The binder covers a face of the target made of two parts: helical stretches that offer greasy and positively charged side chains, and loops that carry several acids, an exposed tryptophan and open backbone. The target is TusB, a subunit of a bacterial sulfurtransferase complex, here from Gammaproteobacteria. The binder is an antibody Fv. Every structure and outcome below came out of a computer, and nobody has tested any of it at the bench.

Target: MILHTINKPAALRLCEKLIQADDQVILIEEGVYLANTDMPGEVSVICTDAMARGWDVGDVKQIDYAEFVSLTVQAEKVCNWF

Starting heavy and light chains: VH: EVQLVESGGGLVQPGGSLRLSCAASGFTFSSVAMSWVRQAPGKGLEWVSVILTNGNTYYADSVKGRFTISRHNSKNTLYLQMNSLRAEDTAVYYCARVRSSMDVWGQGTTVTVSS VL: DIVMTQSPSFLSASVGDRVTITCRASQGIYSTFAWYQQKPGKAPKLLIYAFVLLHSGVPSRFSGSGSGTEFTLTISSLQPEDFATYYCQQIGGMPRGTFGQGTKLEIK

Predicted starting complex, target first:
Amino acid sequence: MILHTINKPAALRLCEKLIQADDQVILIEEGVYLANTDMPGEVSVICTDAMARGWDVGDVKQIDYAEFVSLTVQAEKVCNWF
Amino acid sequence: EVQLVESGGGLVQPGGSLRLSCAASGFTFSSVAMSWVRQAPGKGLEWVSVILTNGNTYYADSVKGRFTISRHNSKNTLYLQMNSLRAEDTAVYYCARVRSSMDVWGQGTTVTVSS
Amino acid sequence: DIVMTQSPSFLSASVGDRVTITCRASQGIYSTFAWYQQKPGKAPKLLIYAFVLLHSGVPSRFSGSGSGTEFTLTISSLQPEDFATYYCQQIGGMPRGTFGQGTKLEIK
Repeated sequence: MILHTINKPAALRLCEKLIQADDQVILIEEGVYLANTDMPGEVSVICTDAMARGWDVGDVKQIDYAEFVSLTVQAEKVCNWF
Repeated sequence: EVQLVESGGGLVQPGGSLRLSCAASGFTFSSVAMSWVRQAPGKGLEWVSVILTNGNTYYADSVKGRFTISRHNSKNTLYLQMNSLRAEDTAVYYCARVRSSMDVWGQGTTVTVSS
Repeated sequence: DIVMTQSPSFLSASVGDRVTITCRASQGIYSTFAWYQQKPGKAPKLLIYAFVLLHSGVPSRFSGSGSGTEFTLTISSLQPEDFATYYCQQIGGMPRGTFGQGTKLEIK
């Protein structure tokens, strides 16, 4: 399982074809604006980043930074798309 | 097939009221924000209002206090209640699904405000 | 409040031309941004979302670029079906969705 972190909408251009269906995708910072779109992988959004930006994330799973750190420790590889 | 269909447009006198409806199908309506956008004859697009999945609403200054956006999630229907209508409200009114963009639009319903 | 200003407002070009339309924001756009195409009598159609991403089914001759306050839509080789009015939009700022005034593209 590969963990992908995306921090801005434009970064998806770099990675969308590289993300596998069972990979984890974490939307952080301005990446939260990609929530509730057609995204590859298993998508979660950092709750505090979505709240700080007032962005409507719909039904997308929300996680905190403690949960994000835990996922990072468990991942075989971590790819950051900034 | 994702579809949005507006209805309720028509001719109304200044100061009158009208309620627009937008029937949605082909997606989970309650999971997305919905918006109204209007276009006066020969003019550009003007954002009117949005309702978020949590029920919060936002309005353009030009309609604030006169228009009310609402949704009925179990009926998959978006509404726009328009009160105190003015000639400058004459436009085609579109409903749109809002995700990271307005990716689905209806065909529009025409509102004409004229004596 | 964020104001979006497109230039040019009107453009005449020939089939095969490279066309560039610019959208300038009065404040930096850090939420999200899109480009739309509208043909006469039709609803707008999404072209570019998230600043640079091509919407499904949009020809690859369309591209978006820019960040901050300046954004560009480029058509690399104009086709007859491309003449339309084009709108930029910021989404998620203040106000919650602001369109540019439009750029009408017609064939010479």

Numbering runs sequentially along each chain. At the start, heavy Arg99 reached target Asn36 and Asp38, and heavy Leu52 and Thr53 sat on target Asp56. The light chain's Phe51, Val52 and Leu53 covered target Pro9, Ala10, Leu12 and Arg13, while its Ile91 lay against target Trp55. Each step edited the best sequence so far, the parent sequence.

### Step 1: light Y30Q/T32V

Both residues are in CDR-L1. Tyr30 grazed target Glu30 and Tyr33, and Thr32 grazed Tyr33 and Trp55. With both edits in place, the modelled interface was essentially unchanged, so the parent sequence stayed. Gln30 gained a backbone hydrogen bond to Tyr33, and Val32 packed on Tyr33 and Trp55. These extra contacts probably added little because this edge was already lightly held.

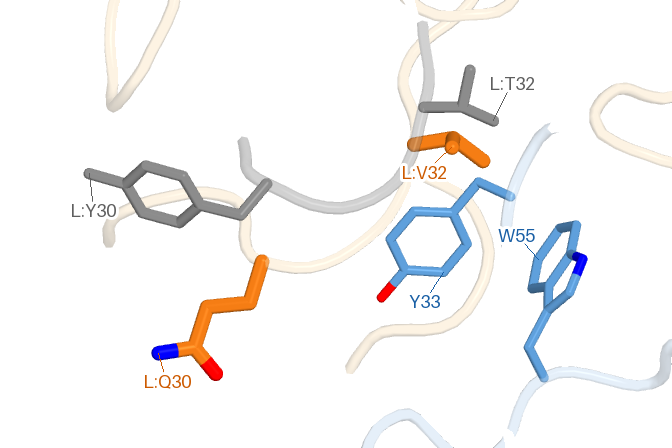
Light Y30Q/T32V near target Tyr33 and Trp55, with old side chains gray, new ones orange and target residues blue. Only one of the repeated predictions is pictured each time, with dashes for its possible hydrogen bonds; the text goes by what most predictions agree on, which may be fewer bonds.

### Step 2: heavy R99T/light S31Y

Heavy Arg99, in CDR-H3, formed a salt bridge with target Asp38 and a side-chain hydrogen bond to the backbone of Asn36. Light Ser31, in CDR-L1, packed on target Tyr33. The modelled interface deteriorated, and the parent sequence was kept. Neither new residue could be placed reliably, so the contacts don't settle the cause. Threonine has no charge to offer Asp38, which may have contributed, but the tyrosine could also be to blame.

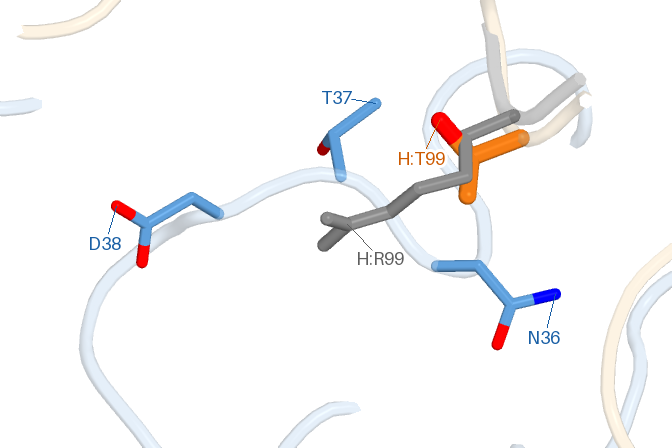
Heavy R99T beside target Asn36, Thr37 and Asp38.

### Step 3: heavy L52W

Leu52, in CDR-H2, packed on target Asp56 alone. Swapping it for tryptophan improved the modelled interface by a wide margin, and W52 was carried forward. Trp52 spread over Gly54, Trp55 and Asp56. Elsewhere, heavy Ser100 picked up a hydrogen bond to the backbone of Tyr33, heavy Thr53 reached Gly58, and light Thr32 settled on Tyr33. The likely reason is that a broad aromatic side chain covers more of this loop, including its exposed tryptophan, than leucine can.

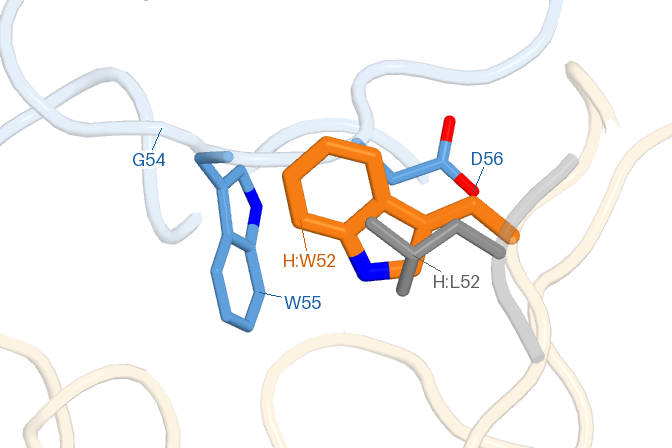
Heavy L52W over target Gly54, Trp55 and Asp56.

### Step 4: light L53Y

Leu53, in CDR-L2, lay against target Leu12 and Arg13 on the helical side. Changing it to tyrosine made the modelled interface deteriorate sharply, and the parent sequence held. The model gave no dependable position for Tyr53, so the contacts offer no direct explanation. One possibility is that a larger ring with a polar end suits this spot less well than compact, greasy leucine.

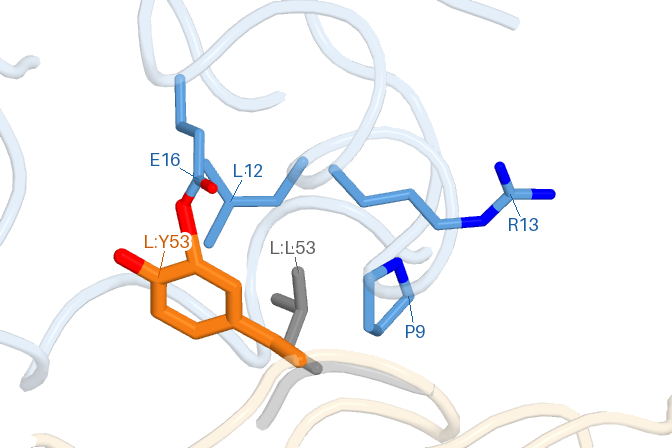
Light L53Y near target Pro9, Leu12, Arg13 and Glu16.

### Step 5: heavy S31D

Ser31, in CDR-H1, packed on target Asp59. As aspartate, it left the modelled interface much worse, and the edit was dropped. Asp31 did make a backbone hydrogen bond to Asn36, but it also put a negative charge close to Asp59. Heavy Trp52 lost Gly54, heavy Thr53 lost Gly58, and light Arg96 lost its bond to Gly54. Repulsion between the two acids is the simplest inference.

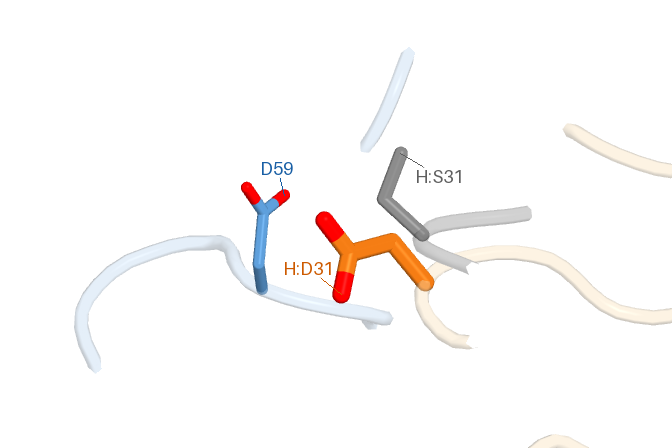
Heavy S31D facing target Asp59.

### Step 6: heavy W52E

This edit returned to CDR-H2, where Trp52 now covered target Gly54, Trp55 and Asp56. With glutamate there, the modelled interface deteriorated, though less drastically than in the previous step. The parent sequence kept its tryptophan. Glu52 touched only Asp56, an acid like itself. Lost aromatic cover and like charges in close quarters both plausibly counted against it.

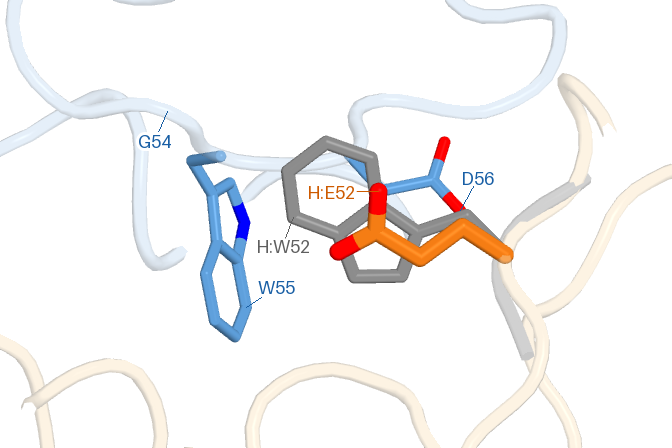
Heavy W52E near target Gly54, Trp55 and Asp56.

### Step 7: light R96K

Arg96, in CDR-L3, used its side chain to hydrogen-bond the backbone of target Gly54. Lysine keeps the positive charge but has a different head group. The modelled interface came out plainly worse, so arginine stayed. Lys96 found no lasting contact with the target. The lost hydrogen bond may be part of the reason, though one missing contact is thin evidence.

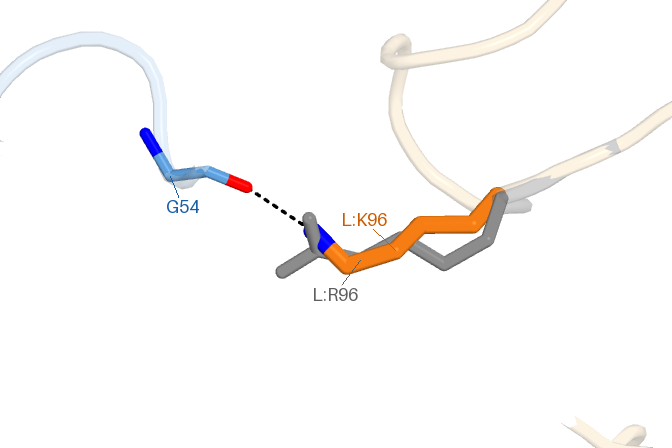
Light R96K beside target Gly54.

### Step 8: light G93P/R96I

Position 96 changed again, this time together with Gly93, a CDR-L3 neighbor that had no steady contact with the target. Arg96 still held the Gly54 backbone in the parent sequence. The pair left the modelled interface about level, and neither edit was adopted. Pro93 only brushed target Tyr33 and Arg53, Ile96 touched nothing steadily, and heavy Ser31 came away from Asp59. So losing the Arg96 bond need not be costly in itself. Proline may have compensated, or isoleucine may simply be better tolerated than an unpartnered lysine charge; the pair can't tell us which.

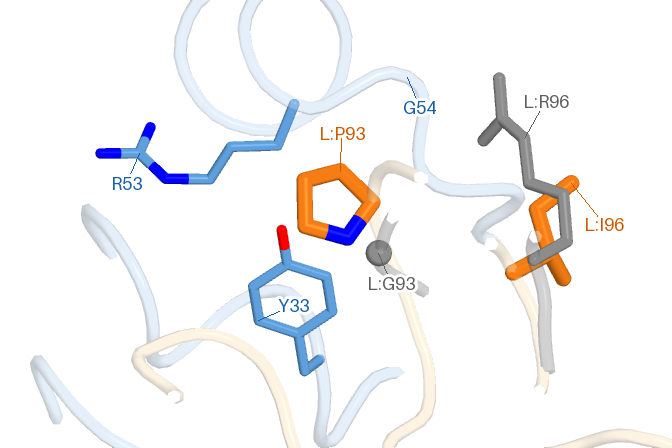
Light G93P/R96I near target Tyr33, Arg53 and Gly54.

### Step 9: heavy R99K/light F51I

Heavy Arg99 still paired with target Asp38 and bonded to the backbone of Asn36. Light Phe51, in CDR-L2, packed on target Pro9. Together the two edits caused a large deterioration in the modelled interface, and the parent sequence stood. Lys99 kept only its packing on Asn36, and Ile51 lost touch with Pro9. Light Tyr49 gained Thr37, but heavy Trp52 lost Gly54 and light Arg96 lost its bond there. Lysine's positive charge evidently did not preserve arginine's contacts, but the fault can't be pinned on either edit alone.

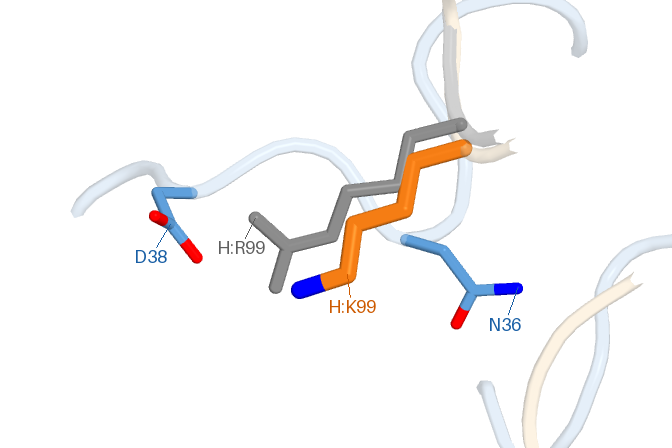
Heavy R99K near target Asn36 and Asp38.

### Step 10: heavy S100W

Ser100, in CDR-H3, hydrogen-bonded through its side chain to the backbone of target Tyr33. Tryptophan in its place made the modelled interface far worse, and serine remained. Trp100 had no trustworthy position. The likely problem is bulk: a small polar residue was replaced by the largest side chain available.

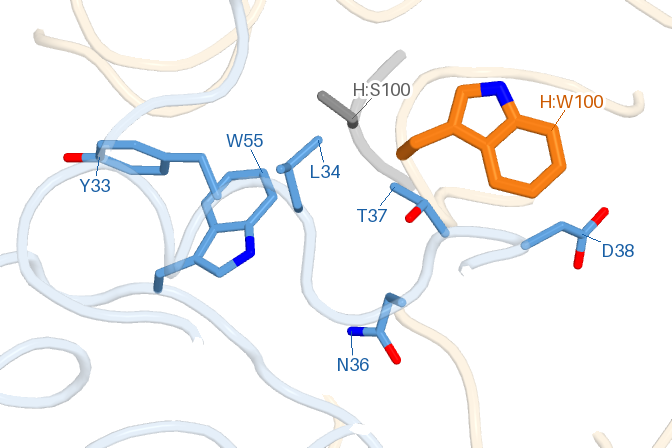
Heavy S100W among target Tyr33, Leu34, Asn36, Thr37, Asp38 and Trp55.

### Step 11: light M94G/P95M

These neighbors in CDR-L3 had no steady contact with the target. Editing both brought a large improvement in the modelled interface, and G94 and M95 joined W52 in the parent sequence. Gly94 formed a backbone-to-backbone hydrogen bond with Gly54, while Met95 packed on Trp55 and Asp56. There were losses too: heavy Ser31 left Asp59, light Thr32 left Tyr33, and light Arg96 gave up its bond to Gly54. A flexible glycine beside a long, greasy methionine plausibly suits this loop, but the edits arrived together and share the credit.

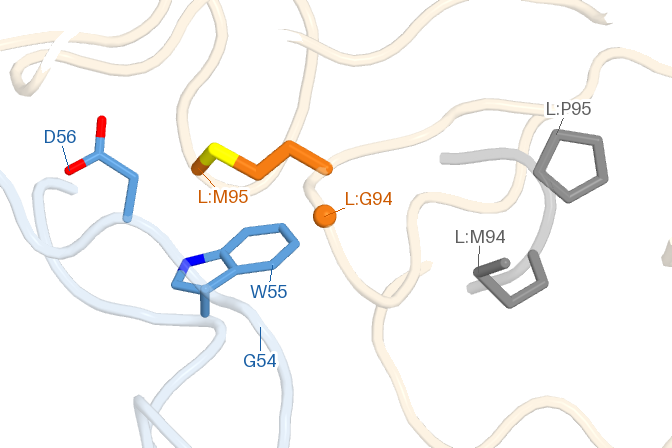
Light M94G/P95M near target Gly54, Trp55 and Asp56, with the old binder laid onto the new pose.

### Step 12: light S31T/M95R

Ser31 packed on target Tyr33, and the newly installed Met95 lay on Trp55 and Asp56. The double edit sent the modelled interface sharply downhill, so both residues stayed. Neither replacement could be placed with confidence. Arginine might have been expected to like Asp56, but any such attraction did not rescue the pair. Losing methionine's greasy contact with Trp55 is a reasonable suspect, with threonine's share unknown.

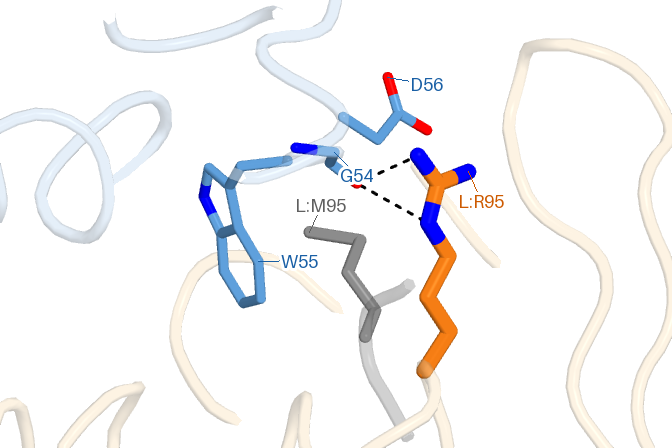
Light M95R near target Gly54, Trp55 and Asp56.

### Step 13: heavy S100R/light G94L

Heavy Ser100 held the backbone of target Tyr33, and light Gly94 shared a backbone hydrogen bond with Gly54. Replacing both with larger residues caused another large deterioration in the modelled interface, and the parent sequence survived. Neither Arg100 nor Leu94 had a reliable position. Added size is a fair inference, but this step can't say at which site it hurt.

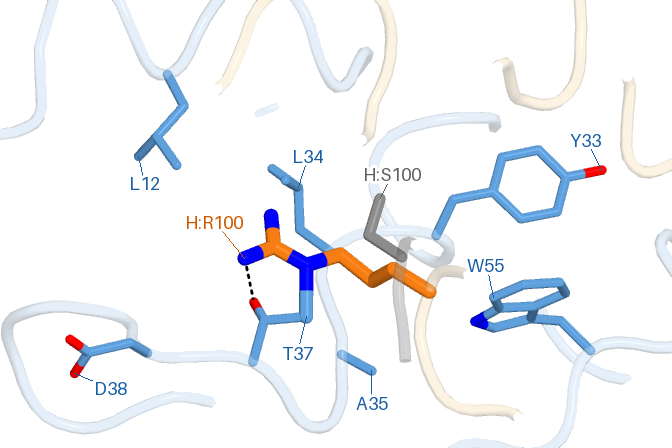
Heavy S100R among target Leu12, Tyr33, Leu34, Ala35, Thr37, Asp38 and Trp55.

### Step 14: heavy W52L/light I29K

Heavy Trp52 spanned target Gly54, Trp55 and Asp56; light Ile29, in CDR-L1, had no steady contact. This pair restored the original leucine and added a lysine. The modelled interface barely moved, and the parent sequence was retained. Leu52 kept only Asp56, and heavy Arg99 lost its bond to Asn36. In return, light Tyr30 and Ser31 made backbone hydrogen bonds to Tyr33, and Tyr30 packed on Arg53. Those gains may have offset the losses. Tryptophan may also matter less once Met95 covers Trp55.

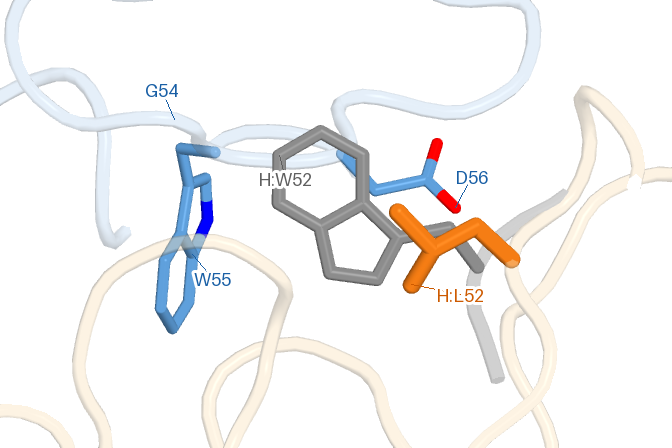
Heavy W52L near target Gly54, Trp55 and Asp56.

### Step 15: heavy A33Y

Ala33, in CDR-H1, only skimmed target Asp56. Tyrosine there greatly worsened the modelled interface, and alanine was kept. Tyr33 of the heavy chain had no dependable placement, so the contacts are silent on why. Crowding by the much larger side chain is the likeliest guess.

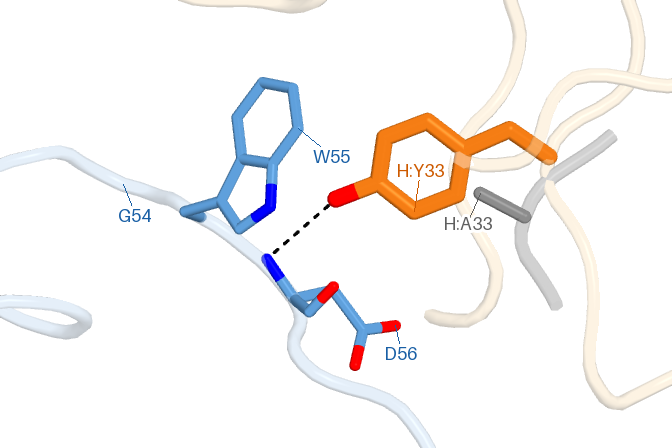
Heavy A33Y near target Gly54, Trp55 and Asp56.

### Step 16: heavy S100Q

Ser100 still hydrogen-bonded to the backbone of target Tyr33. With glutamine, the modelled interface deteriorated, though not as steeply as with tryptophan at this position. The parent sequence kept serine. Gln100 brushed Tyr33, Leu34, Ala35, Thr37 and Trp55 without a firm hold on any. Being polar was apparently not enough; the longer side chain seems to have lost serine's bond.

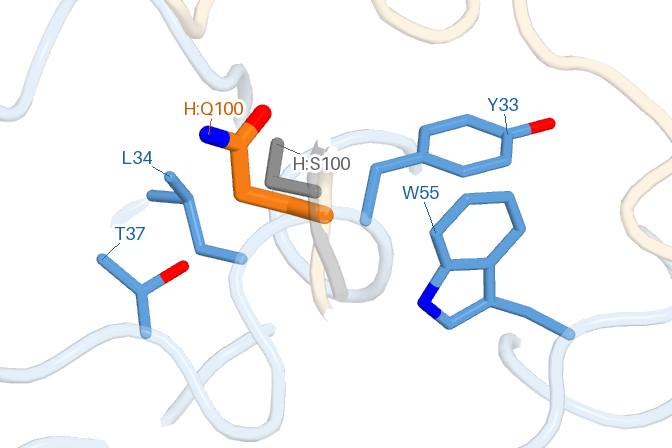
Heavy S100Q near target Tyr33, Leu34, Thr37 and Trp55.

### Step 17: light G94S

Gly94 met target Gly54 through a backbone-to-backbone hydrogen bond. Serine left the modelled interface effectively where it was, and glycine stayed. Ser94 made the same bond. That fits a contact that depends on the backbone, with room for a small side chain.

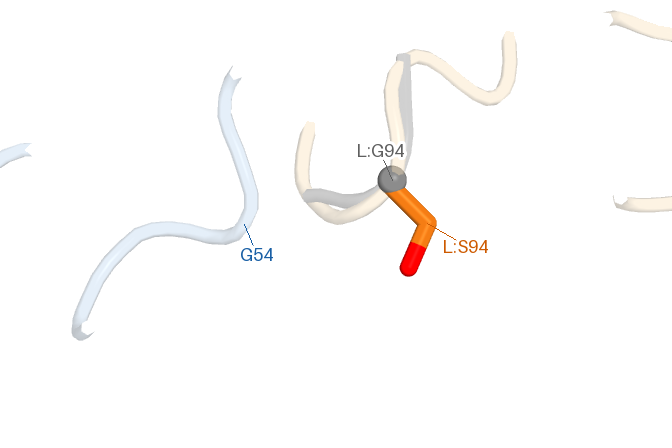
Light G94S beside target Gly54.

### Where it ended up

The best sequence overall was the parent from step 11, which carries heavy L52W and light M94G/P95M. Its modelled interface was far better than that of the start.

Best heavy and light chains: VH: EVQLVESGGGLVQPGGSLRLSCAASGFTFSSVAMSWVRQAPGKGLEWVSVIWTNGNTYYADSVKGRFTISRHNSKNTLYLQMNSLRAEDTAVYYCARVRSSMDVWGQGTTVTVSS VL: DIVMTQSPSFLSASVGDRVTITCRASQGIYSTFAWYQQKPGKAPKLLIYAFVLLHSGVPSRFSGSGSGTEFTLTISSLQPEDFATYYCQQIGGGMRGTFGQGTKLEIK

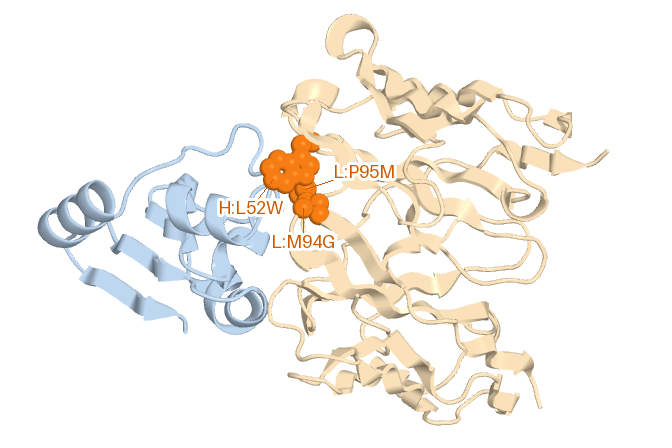
The whole complex, target pale blue and binder pale orange, with side chains that differ from the start as orange spheres.

### What this target wants from a binder

The predictions favor broad, greasy cover over the loop at target Gly54, Trp55 and Asp56. Heavy position 52 suited tryptophan and did poorly with glutamate, though leucine came out level once the light chain had changed and I29K was present. Light Met95 packs on the same loop, beside a small residue at 94, glycine or serine, that leaves the backbone free to bond Gly54.

Heavy Arg99 is best left as arginine, facing Asp38 and Asn36. Threonine and lysine both appeared in losing pairs, so that advice is likely rather than proven. Heavy Ser100 should stay small: tryptophan and glutamine each fared worse alone. Heavy Ala33 also appears to have little room for bulk. On the helical side, light Leu53 favors a greasy, compact residue over tyrosine, while Phe51 on Pro9 was never tested alone.

Avoid adding acids opposite Asp56 or Asp59. Don't count on a positive charge alone, either: lysine did not replace arginine's contacts at heavy 99 or light 96.